The chemical problem at this site on the Pseudomonas HeH/LEM domain-containing protein was one of mixed character. A binder had to pair with an exposed strand edge, cover the hydrophobic side chains beside it, and accommodate a helix bearing both positive and negative charges. All structures and binding effects described here were predicted by computer rather than measured at the bench.

The target sequence: MIKLTELFKFSPDGMAVVEYPAGEHELDGRALEIAQELGIVGAVAADPLKMNKDDLKAWLTAKGITFDAAANKDALLALVPK

The starting design, a 123-residue nanobody: QVQLQESGGGLVQPGGSLRLSCAASGDFFSLNDVGWYRQAPGHQRELVAVKSRGRPPTYTESVKGRFTISRDNARKMVYLQMNSLKPEDTAVYYCNAYKYWRDGGGVEVYDYWGQGTQVTVSS

Backbone model:
């Protein structure tokens, strides 16, 4: 899930326009690439199940949760508060 | 509306050089970002170089120091100078550009792509 901080109207072919309202989306590929370049991707809404291992470690650190640096992703996910 | 057309691809020996050209038709001056991407068979398309208006170019690590992107507004052209070419640079190279503007409700983006030009680095 990617959080957009503002309305994003995107035309992947220069013709048709797709609208992504501000909020959470499953944005990927070229649309995500441009949104990141334009600085309209906010802090990721906390969905640790969708994070890669490095991002999940950063998320846990930001929450003040300690973890084994060698832990696999499943071990890290077990530390996420419910 | 903008149309992009690549040229300058071809076969070159390792260590050689090529200059890719991208001719734009339509409203070239409205383009905020111009760039080059490449795709080798069995791989995802990857960024090679991008130039944003008013900012220095960005390159993928594997081409830094060897490739140079430039934009010629008078000729409505985007170039990619490729030096010290390696077999792993073999791919179809695509010219890309996009424009955007902000209004009171958000940002609107139009994305443009060329059809690609083949670059093959082989002895």

Numbering runs sequentially along each chain, without an antibody scheme. In the starting model, binder CDR3 residues 107 to 111 ran alongside the target's Leu7 to Gly14, making backbone hydrogen bonds. The binder's Tyr37, Asn96 and Tyr98 met the target helix carrying Arg30, Glu33, Ile34 and Glu37. Every change below was made on the binder.

## Round 1: Gly106Tyr

Gly106, in CDR3, only grazed the target's Glu6 and Leu7. Judged against the running best, the Gly106Tyr variant's predicted hold was neither firmer nor looser. The ring lay against target Leu7 and Lys9, but this extra contact apparently added little, and glycine stayed.

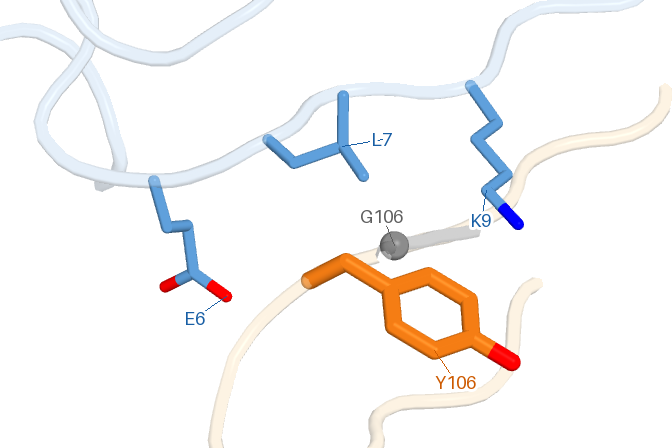
Gly106Tyr near target Glu6, Leu7 and Lys9, with the old side chain gray, the new one orange and target residues blue. Throughout, dashed lines are the polar contacts of just the one model drawn; the text counts only contacts that most of the models share.

## Round 2: Tyr98Val

Tyr98, in CDR3, rested on the target's Ile34 and hydrogen bonded to its Glu37. Tyr98Val was predicted to bind more tightly and became the running best. Valine gave up both interactions and merely brushed target Arg30, so the contacts did not explain the gain.

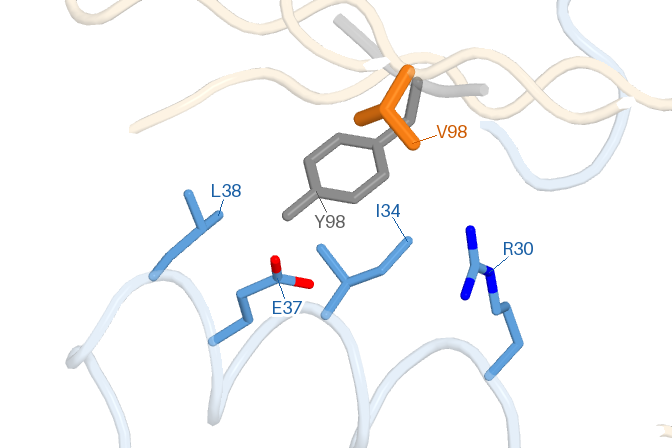
Tyr98Val with target Arg30, Ile34, Glu37 and Leu38.

## Round 3: Asp33Arg

Asp33, in CDR1, sat close to the target's Glu37, acid against acid. Grafting Asp33Arg onto the running best improved its modelled grip, and the change was kept. Arginine lay against Glu37 and formed a salt bridge with it. Turning repulsion into attraction probably outweighed the cost of bringing a positive charge near target Arg30.

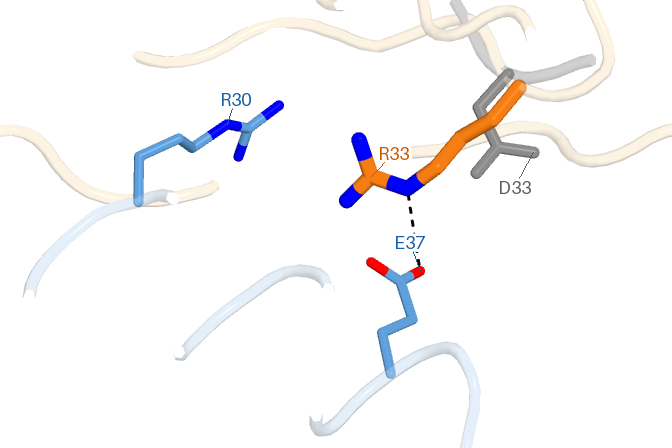
Asp33Arg with target Arg30 and Glu37.

## Round 4: Gly106Asn + Val109Thr + Tyr110Met + Asp111Tyr

Gly106 was peripheral, but the other CDR3 residues here were deeply engaged. Val109 nestled against target Phe8, Phe10 and Ile34, and Tyr110 covered Ser11, Gly14 and Val17. Asp111 formed a salt bridge with target Arg30 and touched Phe10, Pro12 and Ile34. Both Val109 and Asp111 also made backbone hydrogen bonds to the target.

With these changes present, predicted binding was greatly diminished, and the set was dropped. The variant could not be placed reliably on the target. Putting a hydroxyl among hydrophobic residues and removing the salt bridge were both plausible causes, but neither was isolated.

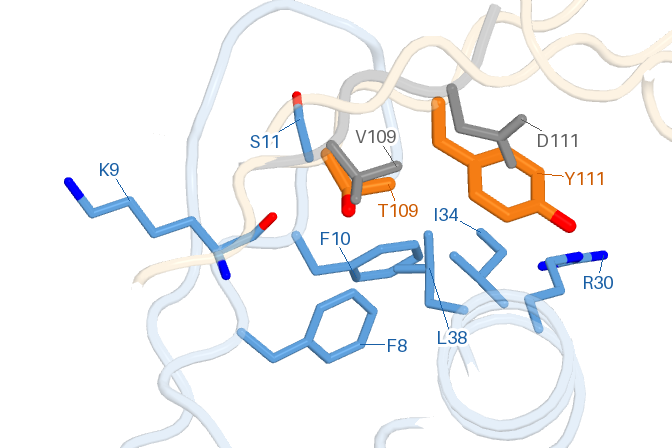
Asp111Tyr and Val109Thr with target Phe8 to Ser11, Arg30, Ile34 and Leu38.

## Round 5: Asn96Ile

Asn96, at the base of CDR3, hydrogen bonded to the target's Arg30. The Asn96Ile variant's computed hold was looser than that of the running best, so asparagine stayed. Isoleucine hardly reached Arg30 and had no side-chain oxygen to accept its hydrogen bond. That loss was the likely cause, even though binder Arg33 no longer sat near Arg30.

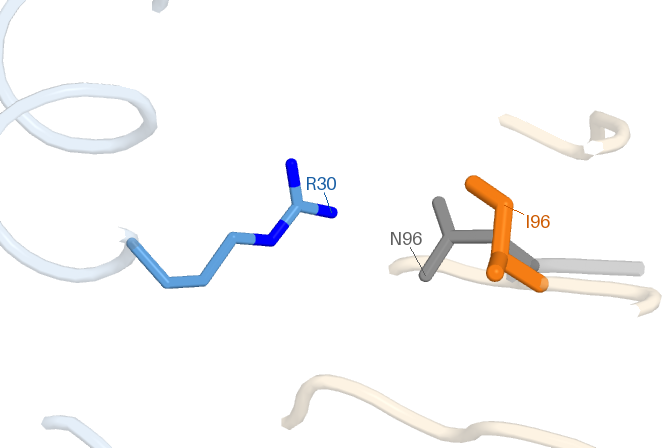
Asn96Ile with target Arg30.

## Round 6: Val107Leu + Glu108Ala + Tyr110Asn + Asp111Glu

Val107 touched target Phe8 and Leu38 while its backbone paired with Leu7 and Lys9. Glu108 leaned on Lys9, Tyr110 covered Ser11, Gly14 and Val17, and Asp111 bridged to Arg30. The combination came out as probably looser than the running best and was discarded.

Leu107 traded Phe8 for target Ile40, while Ala108 and Asn110 made only faint contact. Glu111 kept the salt bridge but no longer lay against Phe10 or Ile34. Elsewhere, binder Asn96 lost its bond to Arg30, and binder Asp103 gained a salt bridge to Lys9. The backbone pairing survived, suggesting that it could not make up for poorer side-chain fit.

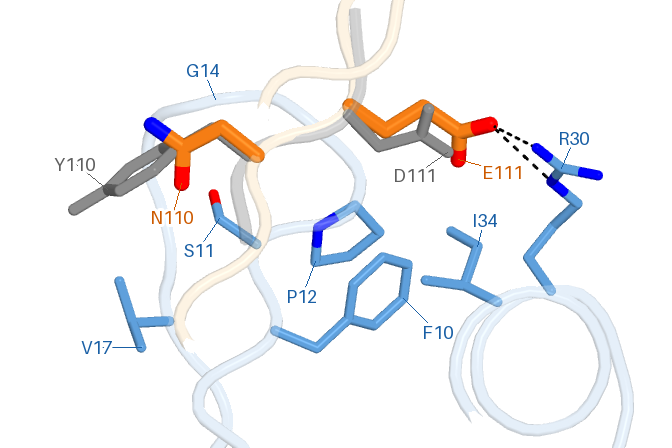
Asp111Glu and Tyr110Asn with target Phe10, Ser11, Pro12, Gly14, Val17, Arg30 and Ile34.

## Round 7: Val109Ile

Val109 sat against target Phe8, Phe10 and Ile34, its backbone bonded to Lys9 and Ser11. Introducing Val109Ile sharply loosened the predicted grip, and valine stayed. Isoleucine kept all those interactions and also reached target Leu38, so no missing contact explained the drop. Perhaps the space was too tight for an extra carbon on a residue pinned by its backbone.

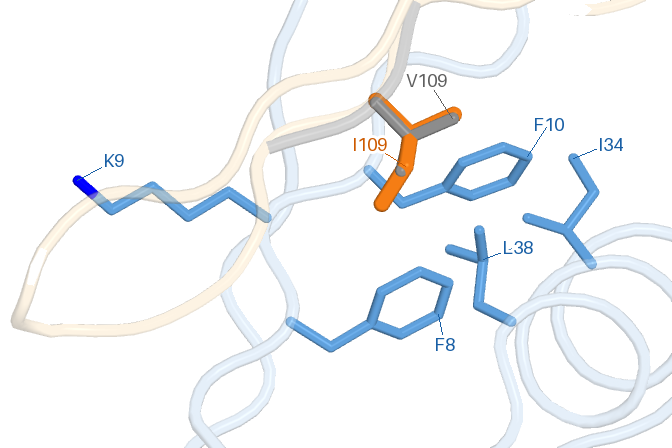
Val109Ile with target Phe8, Lys9, Phe10, Ile34 and Leu38.

## Round 8: Asp103Ser

Asp103, in CDR3, had no lasting contact with the target. In the presence of Asp103Ser, modelled binding appeared unaffected, and the change was not kept. Serine found no partner either, which suggested that the charge here mattered little in this background.

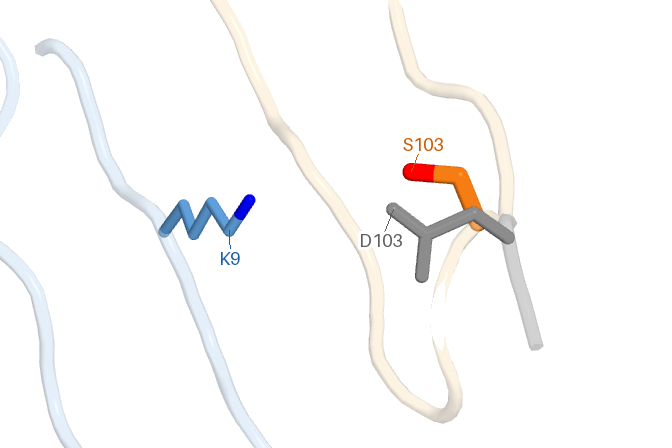
Asp103Ser with target Lys9.

## Round 9: Gly54Tyr

Gly54, in CDR2, also lacked a steady partner on the target. Set against the running best, the Gly54Tyr variant's expected hold was about the same, so glycine remained. Even this large ring made no consistent contact, presumably because the position lay too far from the interface.

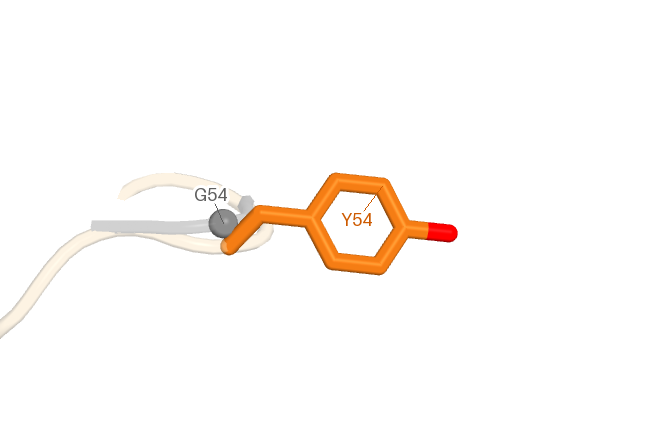
Gly54Tyr, with the old binder laid onto the new pose and no target residue close enough to draw.

## Round 10: Val107Ile

Val107 lay on target Phe8 and Leu38, with backbone bonds to Leu7 and Lys9. Val107Ile was computed to be essentially indistinguishable from the running best and was not adopted. Isoleucine preserved those interactions and added target Glu6 and Ile40. Unlike position 109, this spot seemed to have room for the extra carbon, though it brought no benefit.

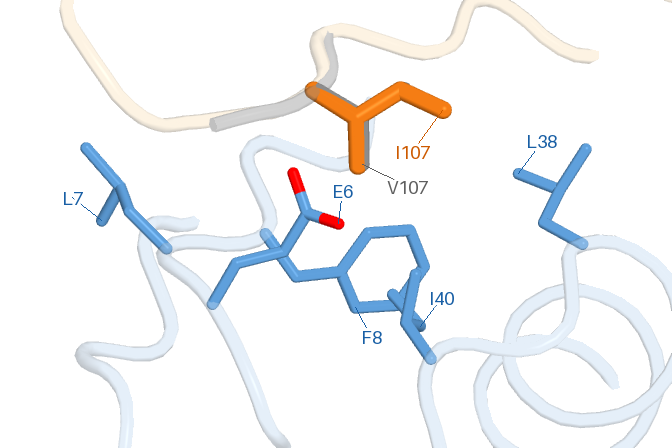
Val107Ile with target Glu6, Leu7, Phe8, Leu38 and Ile40.

## Round 11: Asp103Tyr + Glu108Thr + Val109Ile + Tyr112Phe

Asp103 had no regular partner, Glu108 leaned on target Lys9, Val109 sat against Phe8, Phe10 and Ile34, and Tyr112 touched Gly14. Grafting this set onto the running best greatly weakened its predicted grip, and it was dropped. Tyr103 stayed unengaged, Thr108 and Phe112 kept the old contacts, and Ile109 again reached Leu38. Given round 7, Val109Ile was the likeliest cause, though the others could not be cleared.

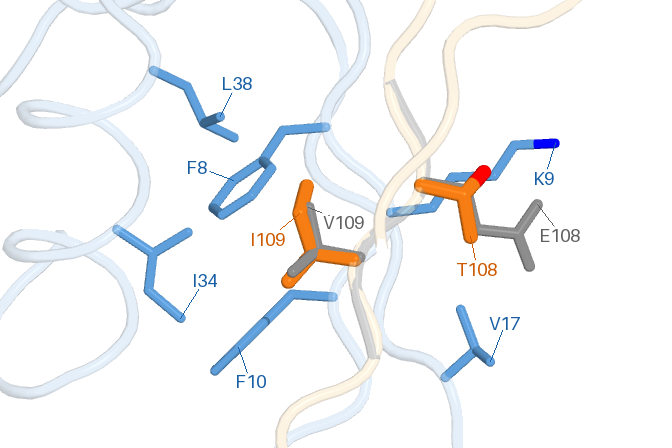
Val109Ile and Glu108Thr with target Phe8, Lys9, Phe10, Val17, Ile34 and Leu38.

## Round 12: Val107Gly

Val107 supplied both backbone pairing and hydrophobic contact with target Phe8 and Leu38. With Val107Gly, computed binding fell steeply, so valine stayed. No dependable bound arrangement emerged. Glycine can make the same backbone bonds, but it buries little surface and is far more flexible. A branched side chain, whether valine or isoleucine, probably helped hold this segment extended against the target.

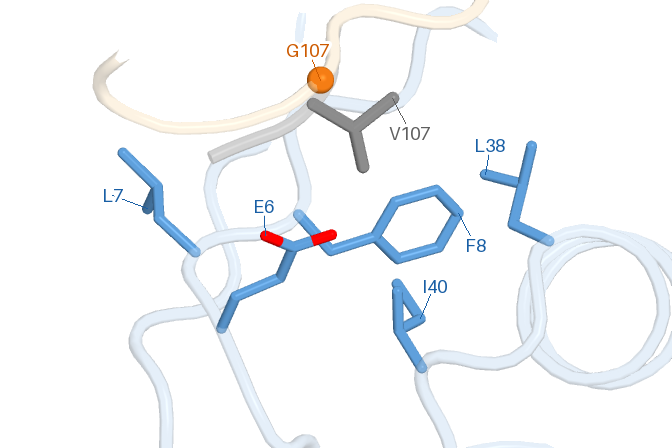
Val107Gly with target Glu6, Leu7, Phe8, Leu38 and Ile40.

## Round 13: Phe29Ser + Val98Tyr + Tyr100Asn + Asp103Ser

Phe29, in CDR1, and Asp103 had no persistent target contacts. Val98 skimmed target Arg30, and Tyr100 rested on Leu38. This variant's predicted hold was firmer, and it took over as the running best.

The restored Tyr98 again met Ile34 and hydrogen bonded to Glu37. Ser103 now hydrogen bonded to target Lys9, and binder Tyr37 settled against target Glu33. Asn100 scarcely touched Leu38, while Ser29 made no steady contact. No single change could be credited. Tyrosine had lost to valine in round 2, when position 33 was still aspartate, so its value may have depended on its surroundings.

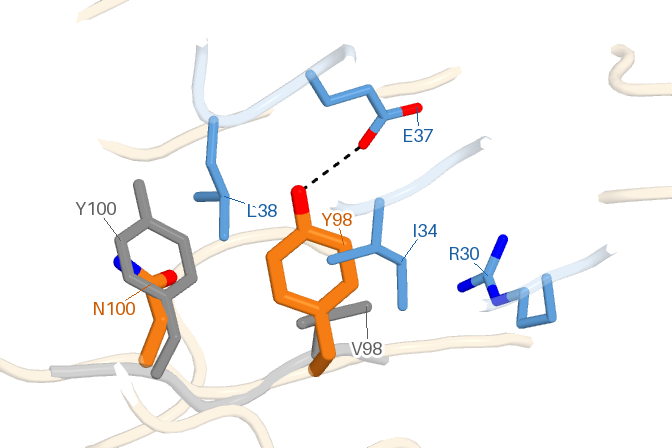
Val98Tyr and Tyr100Asn with target Arg30, Ile34, Glu37 and Leu38, the old binder laid onto the new pose.

## Round 14: Tyr98Phe

Tyr98 lay on target Ile34 and offered its hydroxyl to Glu37. Tyr98Phe was predicted to be looser than the running best and was rejected. Phenylalanine touched both residues but could not form the hydrogen bond, and binder Tyr37 lost its close fit against Glu33. In this background, a ring beside the target's carboxylate seemed to need its hydroxyl.

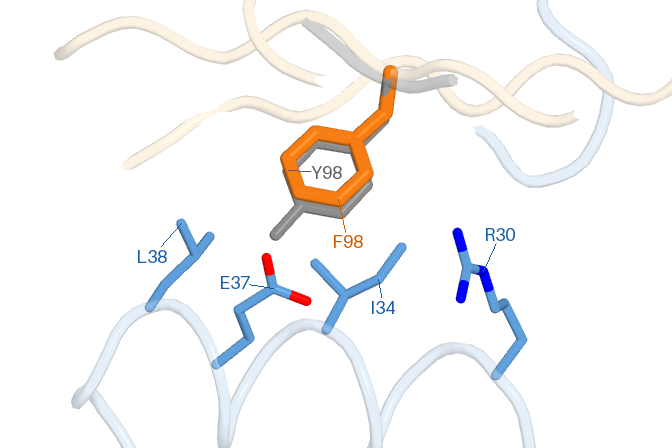
Tyr98Phe with target Arg30, Ile34, Glu37 and Leu38.

## Round 15: Asn100Tyr + Ser103Asp + Val107Pro + Tyr110Phe

Asn100 grazed target Leu38, and Ser103 bonded to Lys9. Val107 paired with Leu7 and Lys9 while touching Phe8, Leu38 and Ile40, and Tyr110 covered Ser11, Gly14 and Val17. Adding these changes loosened the modelled grip, and none was kept.

Tyr100 regained Leu38, Asp103 lost Lys9, and Phe110 matched tyrosine's contacts. Pro107 picked up Glu6 but lost Phe8 and the backbone bond to Leu7, as expected of a residue lacking an amide hydrogen. That broken pairing was a plausible cause, although it was not tested separately.

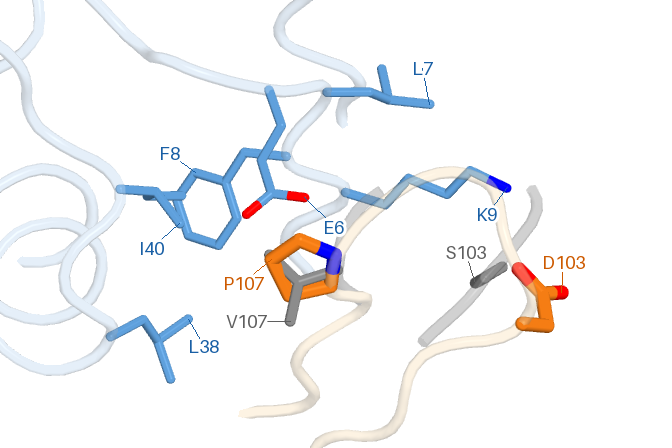
Val107Pro and Ser103Asp with target Glu6 to Lys9, Leu38 and Ile40.

## Round 16: Tyr98Glu

Tyr98 still linked target Ile34 and Glu37. In the presence of Tyr98Glu, predicted binding was much diminished, and tyrosine stayed. Glutamate kept touching Ile34 and gained a salt bridge to Arg30, but placed a negative charge beside Glu37. Binder Tyr37 also lost its hold on Glu33, and Asp111 its backbone bond to Gly14. The repulsion probably unsettled the wider interface.

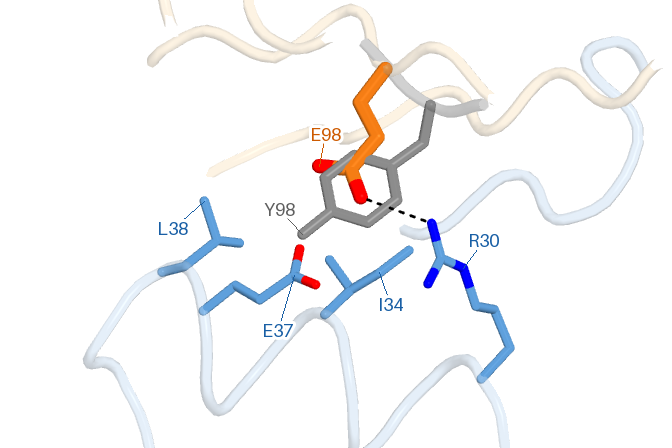
Tyr98Glu with target Arg30, Ile34, Glu37 and Leu38.

## The final design and the target's preferences

The best design overall came from round 13 and carried Phe29Ser + Asp33Arg + Tyr100Asn + Asp103Ser. It was predicted to bind far better than the start, with moderate confidence in the modelled interface.

Its sequence: QVQLQESGGGLVQPGGSLRLSCAASGDFSSLNRVGWYRQAPGHQRELVAVKSRGRPPTYTESVKGRFTISRDNARKMVYLQMNSLKPEDTAVYYCNAYKNWRSGGGVEVYDYWGQGTQVTVSS

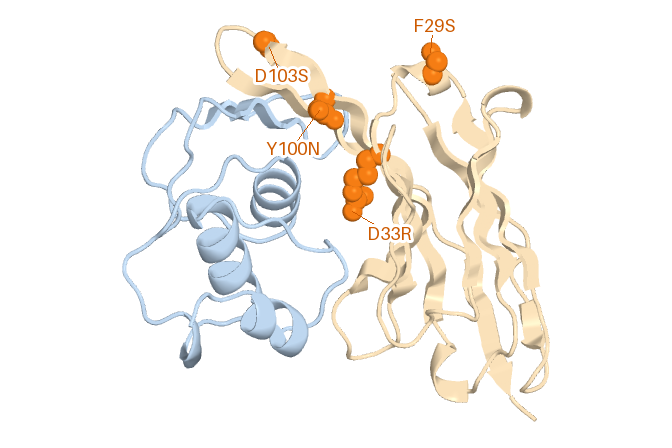
The whole final complex, with the target pale blue, the binder pale orange and side chains differing from the start as orange spheres.

The predictions favored a CDR3 that paired with the target's strand edge through binder positions 107, 109 and 111. They favored valine or isoleucine at 107 and valine at 109, against the hydrophobic patch around target Phe8. Aspartate at 111, bridging to target Arg30, and an aromatic ring at 110 were retained, though neither position was tested alone.

Along the target helix, the models preferred complementary polar groups: Asn96 for Arg30, Arg33 for Glu37 and, in the final background, Tyr98 with its hydroxyl on Glu37. They disfavored acids near Glu37, a hydrophobic replacement at 96, extra bulk at 109, glycine at 107 and possibly proline there too. Larger side chains at 54 and 106 brought no predicted gain.